User: The target is an MFS transporter permease from Desulfobacterales.
Target sequence: MKETRPENKKIIIIPKEEAVFRMDKNGTWHNEHGKFEHPRIIRYFNTAIKKDENGYYVHQATGECEEKVYFPYEDTALFIVDILAGQDIGLILNTAQKMTLEQGYLFMESDTLYLITPDHKIKFSSHALVKLSKFIEEKNGKFSIKINEKAYPVQSSDKD
Starting minibinder sequence: MVFPFGPGFPFSFYQVFKFFFGEDADNWKLFQKFLDELDKIDSEEEREKLLKEFEKKFEKRIDEFKDELGDNYETIKENLKMLLEKLKKVR

Co-folded model of the target and the binder:
Amino acid sequence: MKETRPENKKIIIIPKEEAVFRMDKNGTWHNEHGKFEHPRIIRYFNTAIKKDENGYYVHQATGECEEKVYFPYEDTALFIVDILAGQDIGLILNTAQKMTLEQGYLFMESDTLYLITPDHKIKFSSHALVKLSKFIEEKNGKFSIKINEKAYPVQSSDKD
Amino acid sequence: MVFPFGPGFPFSFYQVFKFFFGEDADNWKLFQKFLDELDKIDSEEEREKLLKEFEKKFEKRIDEFKDELGDNYETIKENLKMLLEKLKKVR
């Protein structure tokens, strides 16, 4: 009850329709001048991606302000951009976060592979798919990823 | 240029980005030149000098709106400095 607001941090919300940047189906950022090409700005934007109940946004914090800039994206906002194959498969996201296959399930649709988790749909980049392909097995028309003694079935839309 | 926020509302990072990088191709080119030059420098001292040089260049563009910005002028300059500092640290 005696809680004061010692931090008067303001939260600025920019709705998706007002964003001046967007993410395409391959995970590339664009503004009105074209695609982002410089690694520094790409990494800045990628590492700032967050999600809440209203969607994905680019998060920026300054002294007394936080900004959430929700942005349009054509397919997904999160991408697996690399994998690290060792005893287990490590997944490196565009955000630089690391995940494992156990955190979700694999889903294939129209030659695109996703990792589906409770909170996210995460798309495998072409580069990550090439690396993952050496672990693909097929049994009775069904695909799975097998590494060491673990197998991760690949679910798909019907009629593959 | 019209500022949608009244007095005392901080000018956001997004507005800095939109104003200097999204609306003016010359500012976008200047920004990319900063990043390109930053990549050529290994010395922390030279990187800091470059940062201050470009801060001044962008601040001159903000100064064109000083009267219109009023109390928000210092906040915008601070947000610009922080944006450039963050980009300097991204590898």

Reply: All structures and binding outcomes here are computed predictions, not measurements.

User: What does Q32Y do to the binder?

Reply: Predicted binding is about the same. Q32, in the binder's second helix, has no lasting contact with the target. The tyrosine lies against target H38 and hydrogen-bonds to the backbone of target E37, but these additions bring no clear benefit. The starting design remains the baseline.

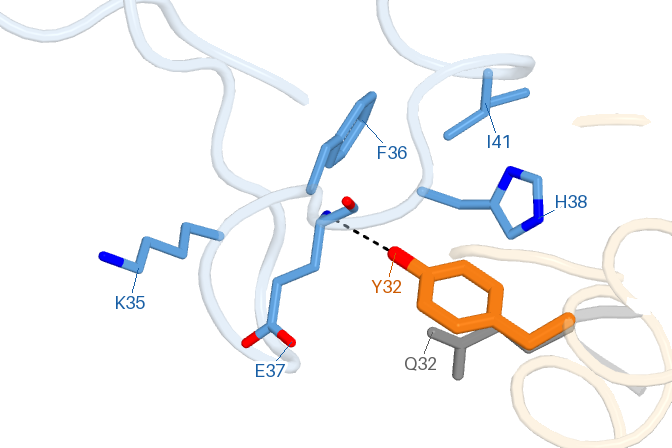
Q32Y near target K35, F36, E37, H38 and I41, with the old side chain gray, the new one orange and target residues blue. Each close-up shows one of several predicted models, with close polar atoms joined by dashes; the text follows the consensus of the predictions, so the two can differ.

User: What about K18L+M82T?

Reply: The modelled interaction gets weaker. In the baseline, K18 in the first helix rests against target V20, and M82 in the fourth helix against target T62. The variant cannot be placed reliably on the target, so its contacts are unknown. Both new side chains are shorter, but either change could be responsible, and neither is kept.

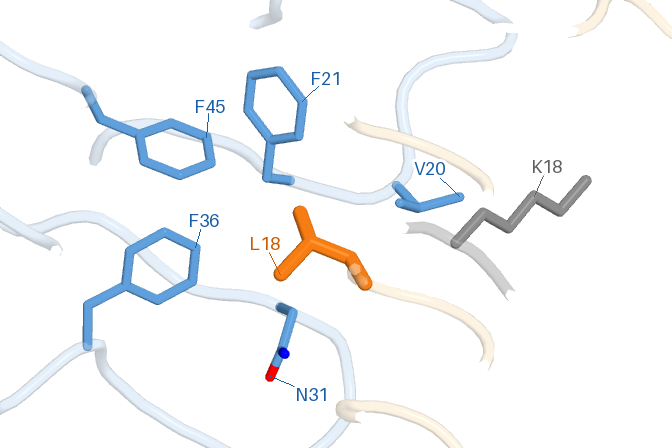
K18L with target V20, F21, N31, F36 and F45.

User: And F13Y?

Reply: Predicted affinity is lower, so F13 stays. This first-helix residue sits against target Q60 and T62, while its backbone hydrogen-bonds to target E67. Tyrosine adds only a hydroxyl, yet the binding position becomes uncertain. The site may lack room for that group or a suitable partner for it.

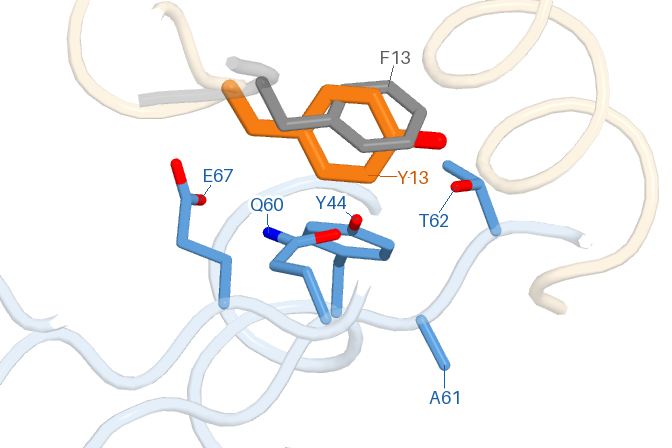
F13Y with target Y44, Q60, A61, T62 and E67.

User: How does F13H+L38R fare?

Reply: It is predicted to be severely damaging and is dropped. No dependable arrangement of the complex emerges. Histidine puts a smaller, more polar ring where F13 meets target Q60 and T62. L38, in the second helix, lies alongside target R40, so arginine there could bring like charges together. Both are plausible liabilities, but this variant cannot separate them.

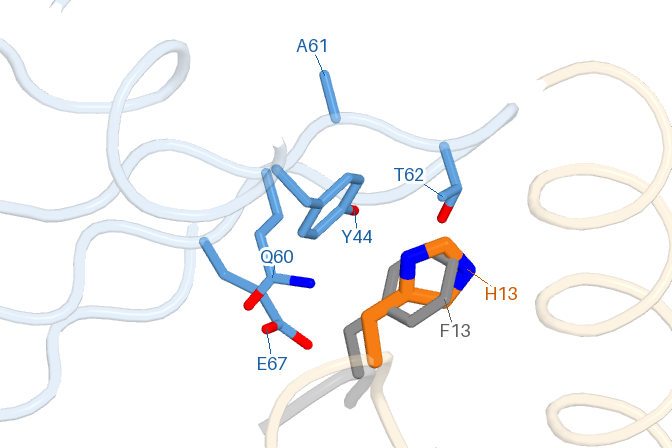
F13H with target Y44, Q60, A61, T62 and E67.

User: What happens with D63A?

Reply: Predicted binding is stronger, and this becomes the baseline. Position 63 is in the third helix and has no persistent target contact as either residue. Elsewhere, binder M82 loses its hold on target T62, so the contacts do not explain the gain. Alanine favors helices more than aspartate does, which might help the binder's own fold.

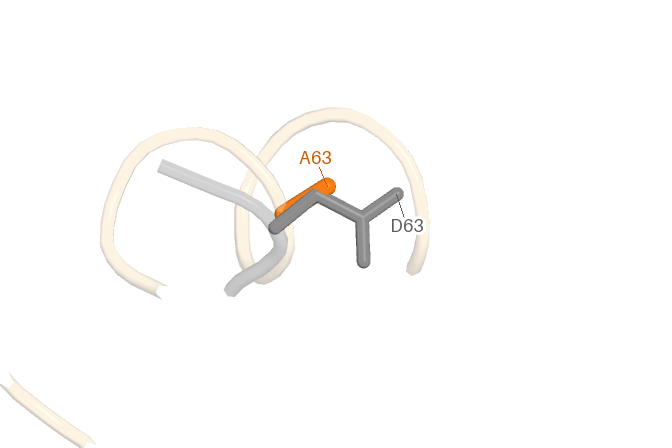
D63A, with the old binder laid onto the new pose and no target residue close enough to draw.

User: What about F21Y in the binder?

Reply: Predicted affinity is far lower, and the baseline keeps its phenylalanine. Binder F21, in the first helix, only grazes target H33, and the variant has no reliable placement. That light contact hardly explains such a loss. The ring is near hydrophobic target residues, including V20, F36 and F45, so burying a hydroxyl there may be costly.

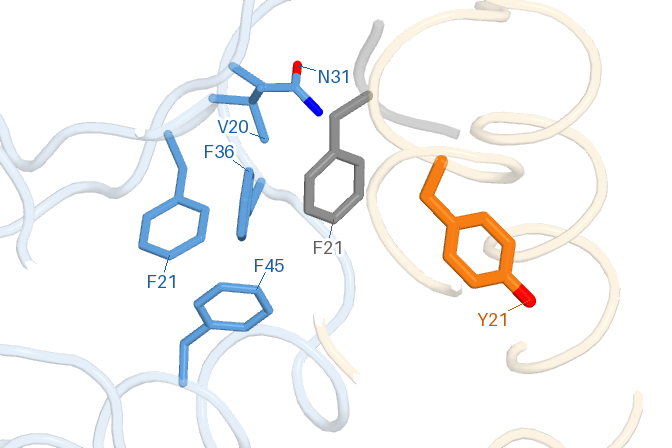
Binder F21Y with target V20, F21, N31, F36 and F45.

User: What does K18R+K86G do?

Reply: The modelled interaction gets much weaker, so the pair is discarded. R18 preserves the lysine's contact with target V20. In the fourth helix, K86 leans on target Y44, whereas glycine has no side chain to reach it. Binder L35 also loses contact with target I41. K86G is the likelier cause, since glycine can loosen a helix too, though the changes are not separated here.

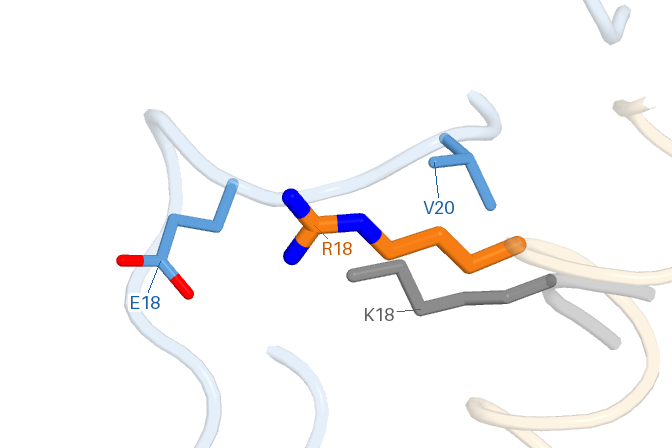
K18R with target E18 and V20.

User: And K86R?

Reply: This change is expected to enhance affinity, and it joins D63A in the baseline. Arginine retains the contact with target Y44 and adds hydrogen bonds to target Q60 and the backbone of A61, the latter also made by lysine in the starting design. Binder F11 gains contacts with target A61 and E67 as well. Arginine's broad, hydrogen-bonding tip probably bridges these polar groups better than lysine's amine.

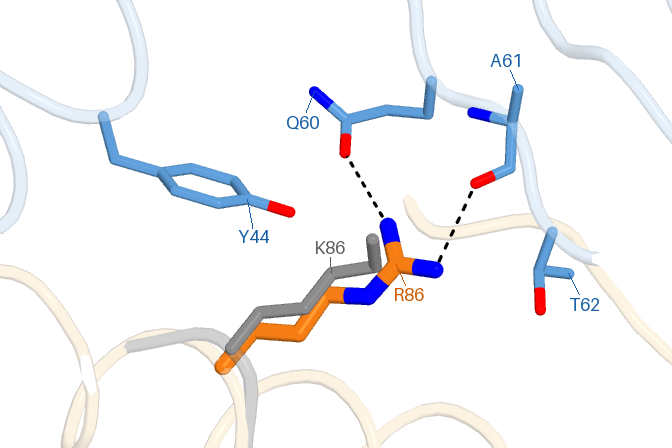
K86R with target Y44, Q60, A61 and T62.

User: How about F11P+G22S?

Reply: Predicted binding is weaker, and neither change is carried forward. F11, in the loop before the first helix, spreads over target Q60, A61, T62, C65, E66 and E67, and proline holds none of that surface. G22, in the loop after that helix, only brushes target E32 and H33. Serine there meets target V20 and makes a backbone hydrogen bond to H33, but binder E23 now sits near the like-charged target E32. The lost ring may outweigh the new contacts, and repulsion could contribute.

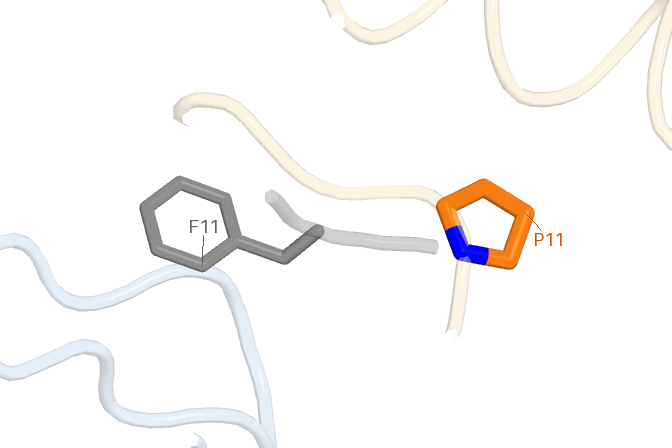
F11P, with the old binder laid onto the new pose and no target residue close enough to draw.

User: What comes of Y14S+D24L?

Reply: The pair is expected to reduce affinity sharply, leaving the baseline as it is. Y14, in the first helix, nestles against target I14, E18, V20 and V69. It hydrogen-bonds to the backbone of E18, and its own backbone bonds to E67. Loop residue D24 just skims target H33. The variant's position on the target is unresolved. Serine is too small to fill the tyrosine's space, making it the main suspect, although D24L cannot be cleared.

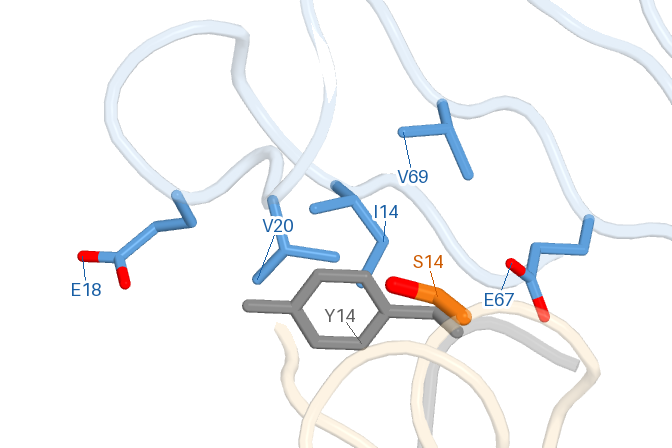
Y14S with target I14, E18, V20, E67 and V69.

User: What is the effect of F3Y?

Reply: Predicted affinity is lower, so F3 is retained. Neither residue holds a contact with the target from this position in the N-terminal loop. Binder F11 does lose its contact with target E67, which hints at an indirect shift of the loop, but the cause is unclear.

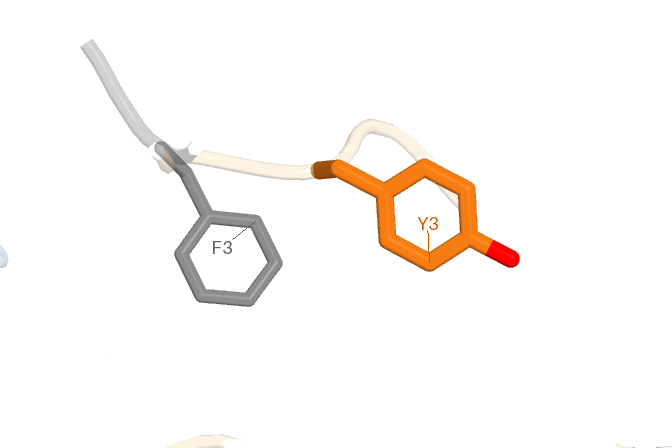
F3Y, with the old binder laid onto the new pose and no target residue close enough to draw.

User: And F17K?

Reply: Predicted binding is far weaker, and the change is not adopted. F17, in the first helix, meets the ring of target F45. With lysine, the binder has no well-defined place on the target. A flexible, charged side chain probably cannot replace an aromatic ring in these largely hydrophobic surroundings.

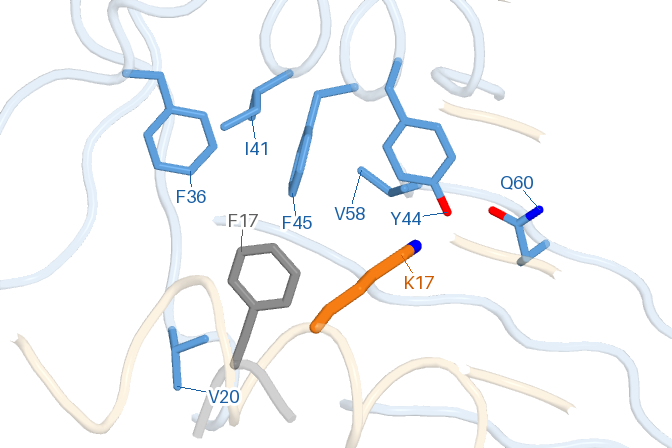
F17K with target V20, F36, I41, Y44, F45, V58 and Q60.

User: What does A25L+W28H give?

Reply: A much weaker modelled interaction, so the baseline stands. Both positions are in the second helix. L25 makes firmer contact with target H33 than alanine does. However, W28 lies against target H33 and F36, while the smaller histidine only skims N31 and H33. Binder F11 also loses target Q60, A61 and T62, though binder F13 gains T62. Shrinking the tryptophan may unsettle the wider interface, but A25L could share the blame.

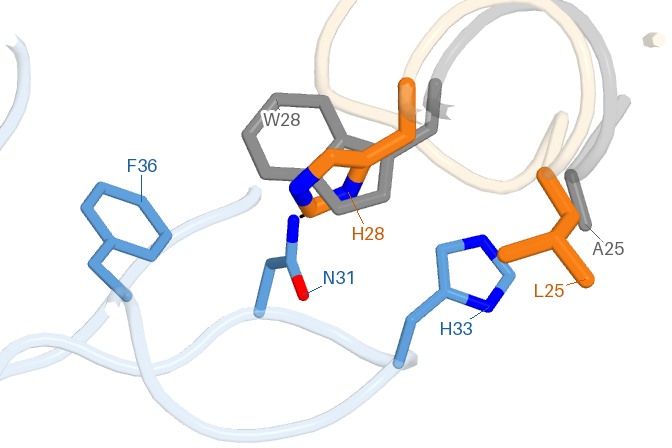
W28H and A25L with target N31, H33 and F36.

User: What about F13P?

Reply: It is predicted to be highly damaging, and F13 stays. In this baseline its ring contacts target Y44 and Q60, and its backbone bonds to E67. The proline variant yields no trustworthy binding position. Proline removes both the aromatic ring and the backbone NH, which could disrupt that bond. Together with the tyrosine and histidine variants, this suggests a specific preference for phenylalanine.

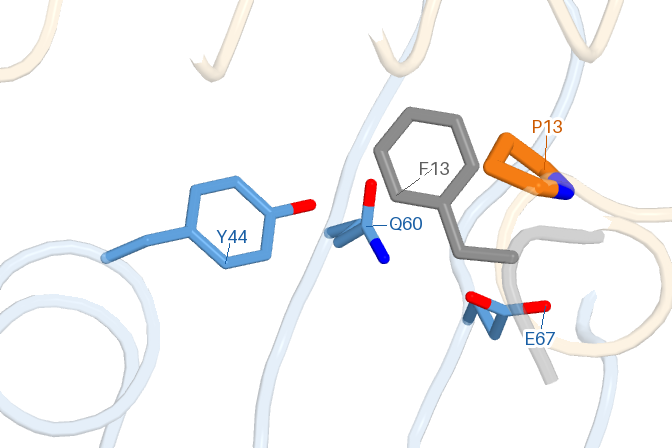
F13P with target Y44, Q60 and E67.

User: How does M82I+K89E do?

Reply: Predicted affinity is higher, and both changes enter the baseline. Both are in the fourth helix. M82 has only a faint contact with target T62, which isoleucine does not maintain, and position 89 just grazes target R40 before and after. Binder K18 and F31 lose contact with target V20 and I41, respectively, so direct contacts do not account for the gain. Glutamate may suit the positive R40 better than lysine does, but neither change can be credited alone.

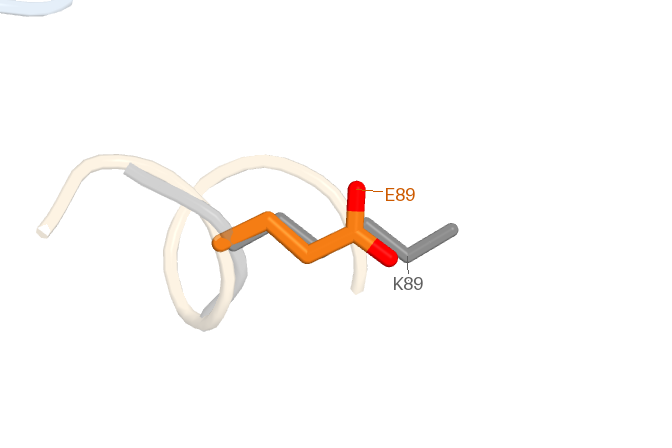
K89E, with no target residue close enough to draw.

User: And A25K?

Reply: It is predicted to be tolerated, with about the same affinity, and the baseline keeps alanine. Either side chain rests against target H33, and binder F31 regains its contact with target I41. Position 25 seems to have room for a longer residue without profiting from it.

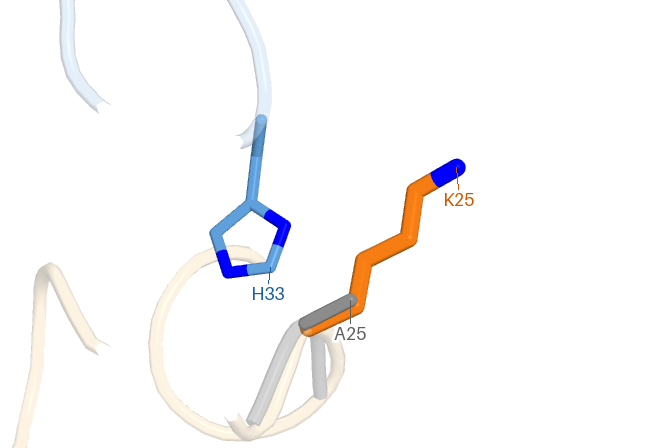
A25K with target H33.

User: Which design is best overall, and what does this target want from a binder?

Reply: The best carries D63A+M82I+K86R+K89E, and its predicted binding is far stronger than that of the starting design, with a confidently modelled interface.
Final sequence: MVFPFGPGFPFSFYQVFKFFFGEDADNWKLFQKFLDELDKIDSEEEREKLLKEFEKKFEKRIAEFKDELGDNYETIKENLKILLERLKEVR

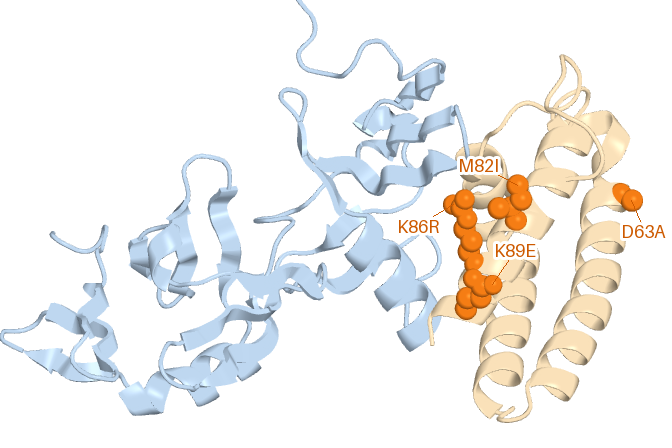
The whole final complex, with the target pale blue, the binder pale orange and side chains that differ from the start as orange spheres.

The predictions favor an aromatic core in and just before the binder's first helix. F11 covers the target around Q60 to T62 and C65 to E67, F13 meets Q60, and Y14 fits against I14, E18 and V69. Binder F17 and F21 both reach target F45, while binder positions 12 to 14 hydrogen-bond to target E67. In the second helix, W28 covers target N31, H33 and F36. The case for each ring is clearest at 13, 17 and 21, which are changed singly, whereas 11, 14 and 28 are changed only in pairs.

At binder position 86, the predictions favor arginine, which lies against target Y44 and bonds to Q60 and A61. The final model also surrounds target R40 with nonpolar contacts from binder L38 and V90, a salt bridge from D39, and backbone bonds from L87 and K88. Alanine at 63 and the I82 and E89 pair are favored despite little direct contact.

The predictions argue against added hydroxyls at binder positions 3, 13 and 21, proline at 13 and lysine at 17. Less directly, they discourage smaller side chains at 11, 14, 28 and 86. Tyrosine at 32 and lysine at 25 are tolerated, but extra contacts alone do not ensure stronger predicted binding.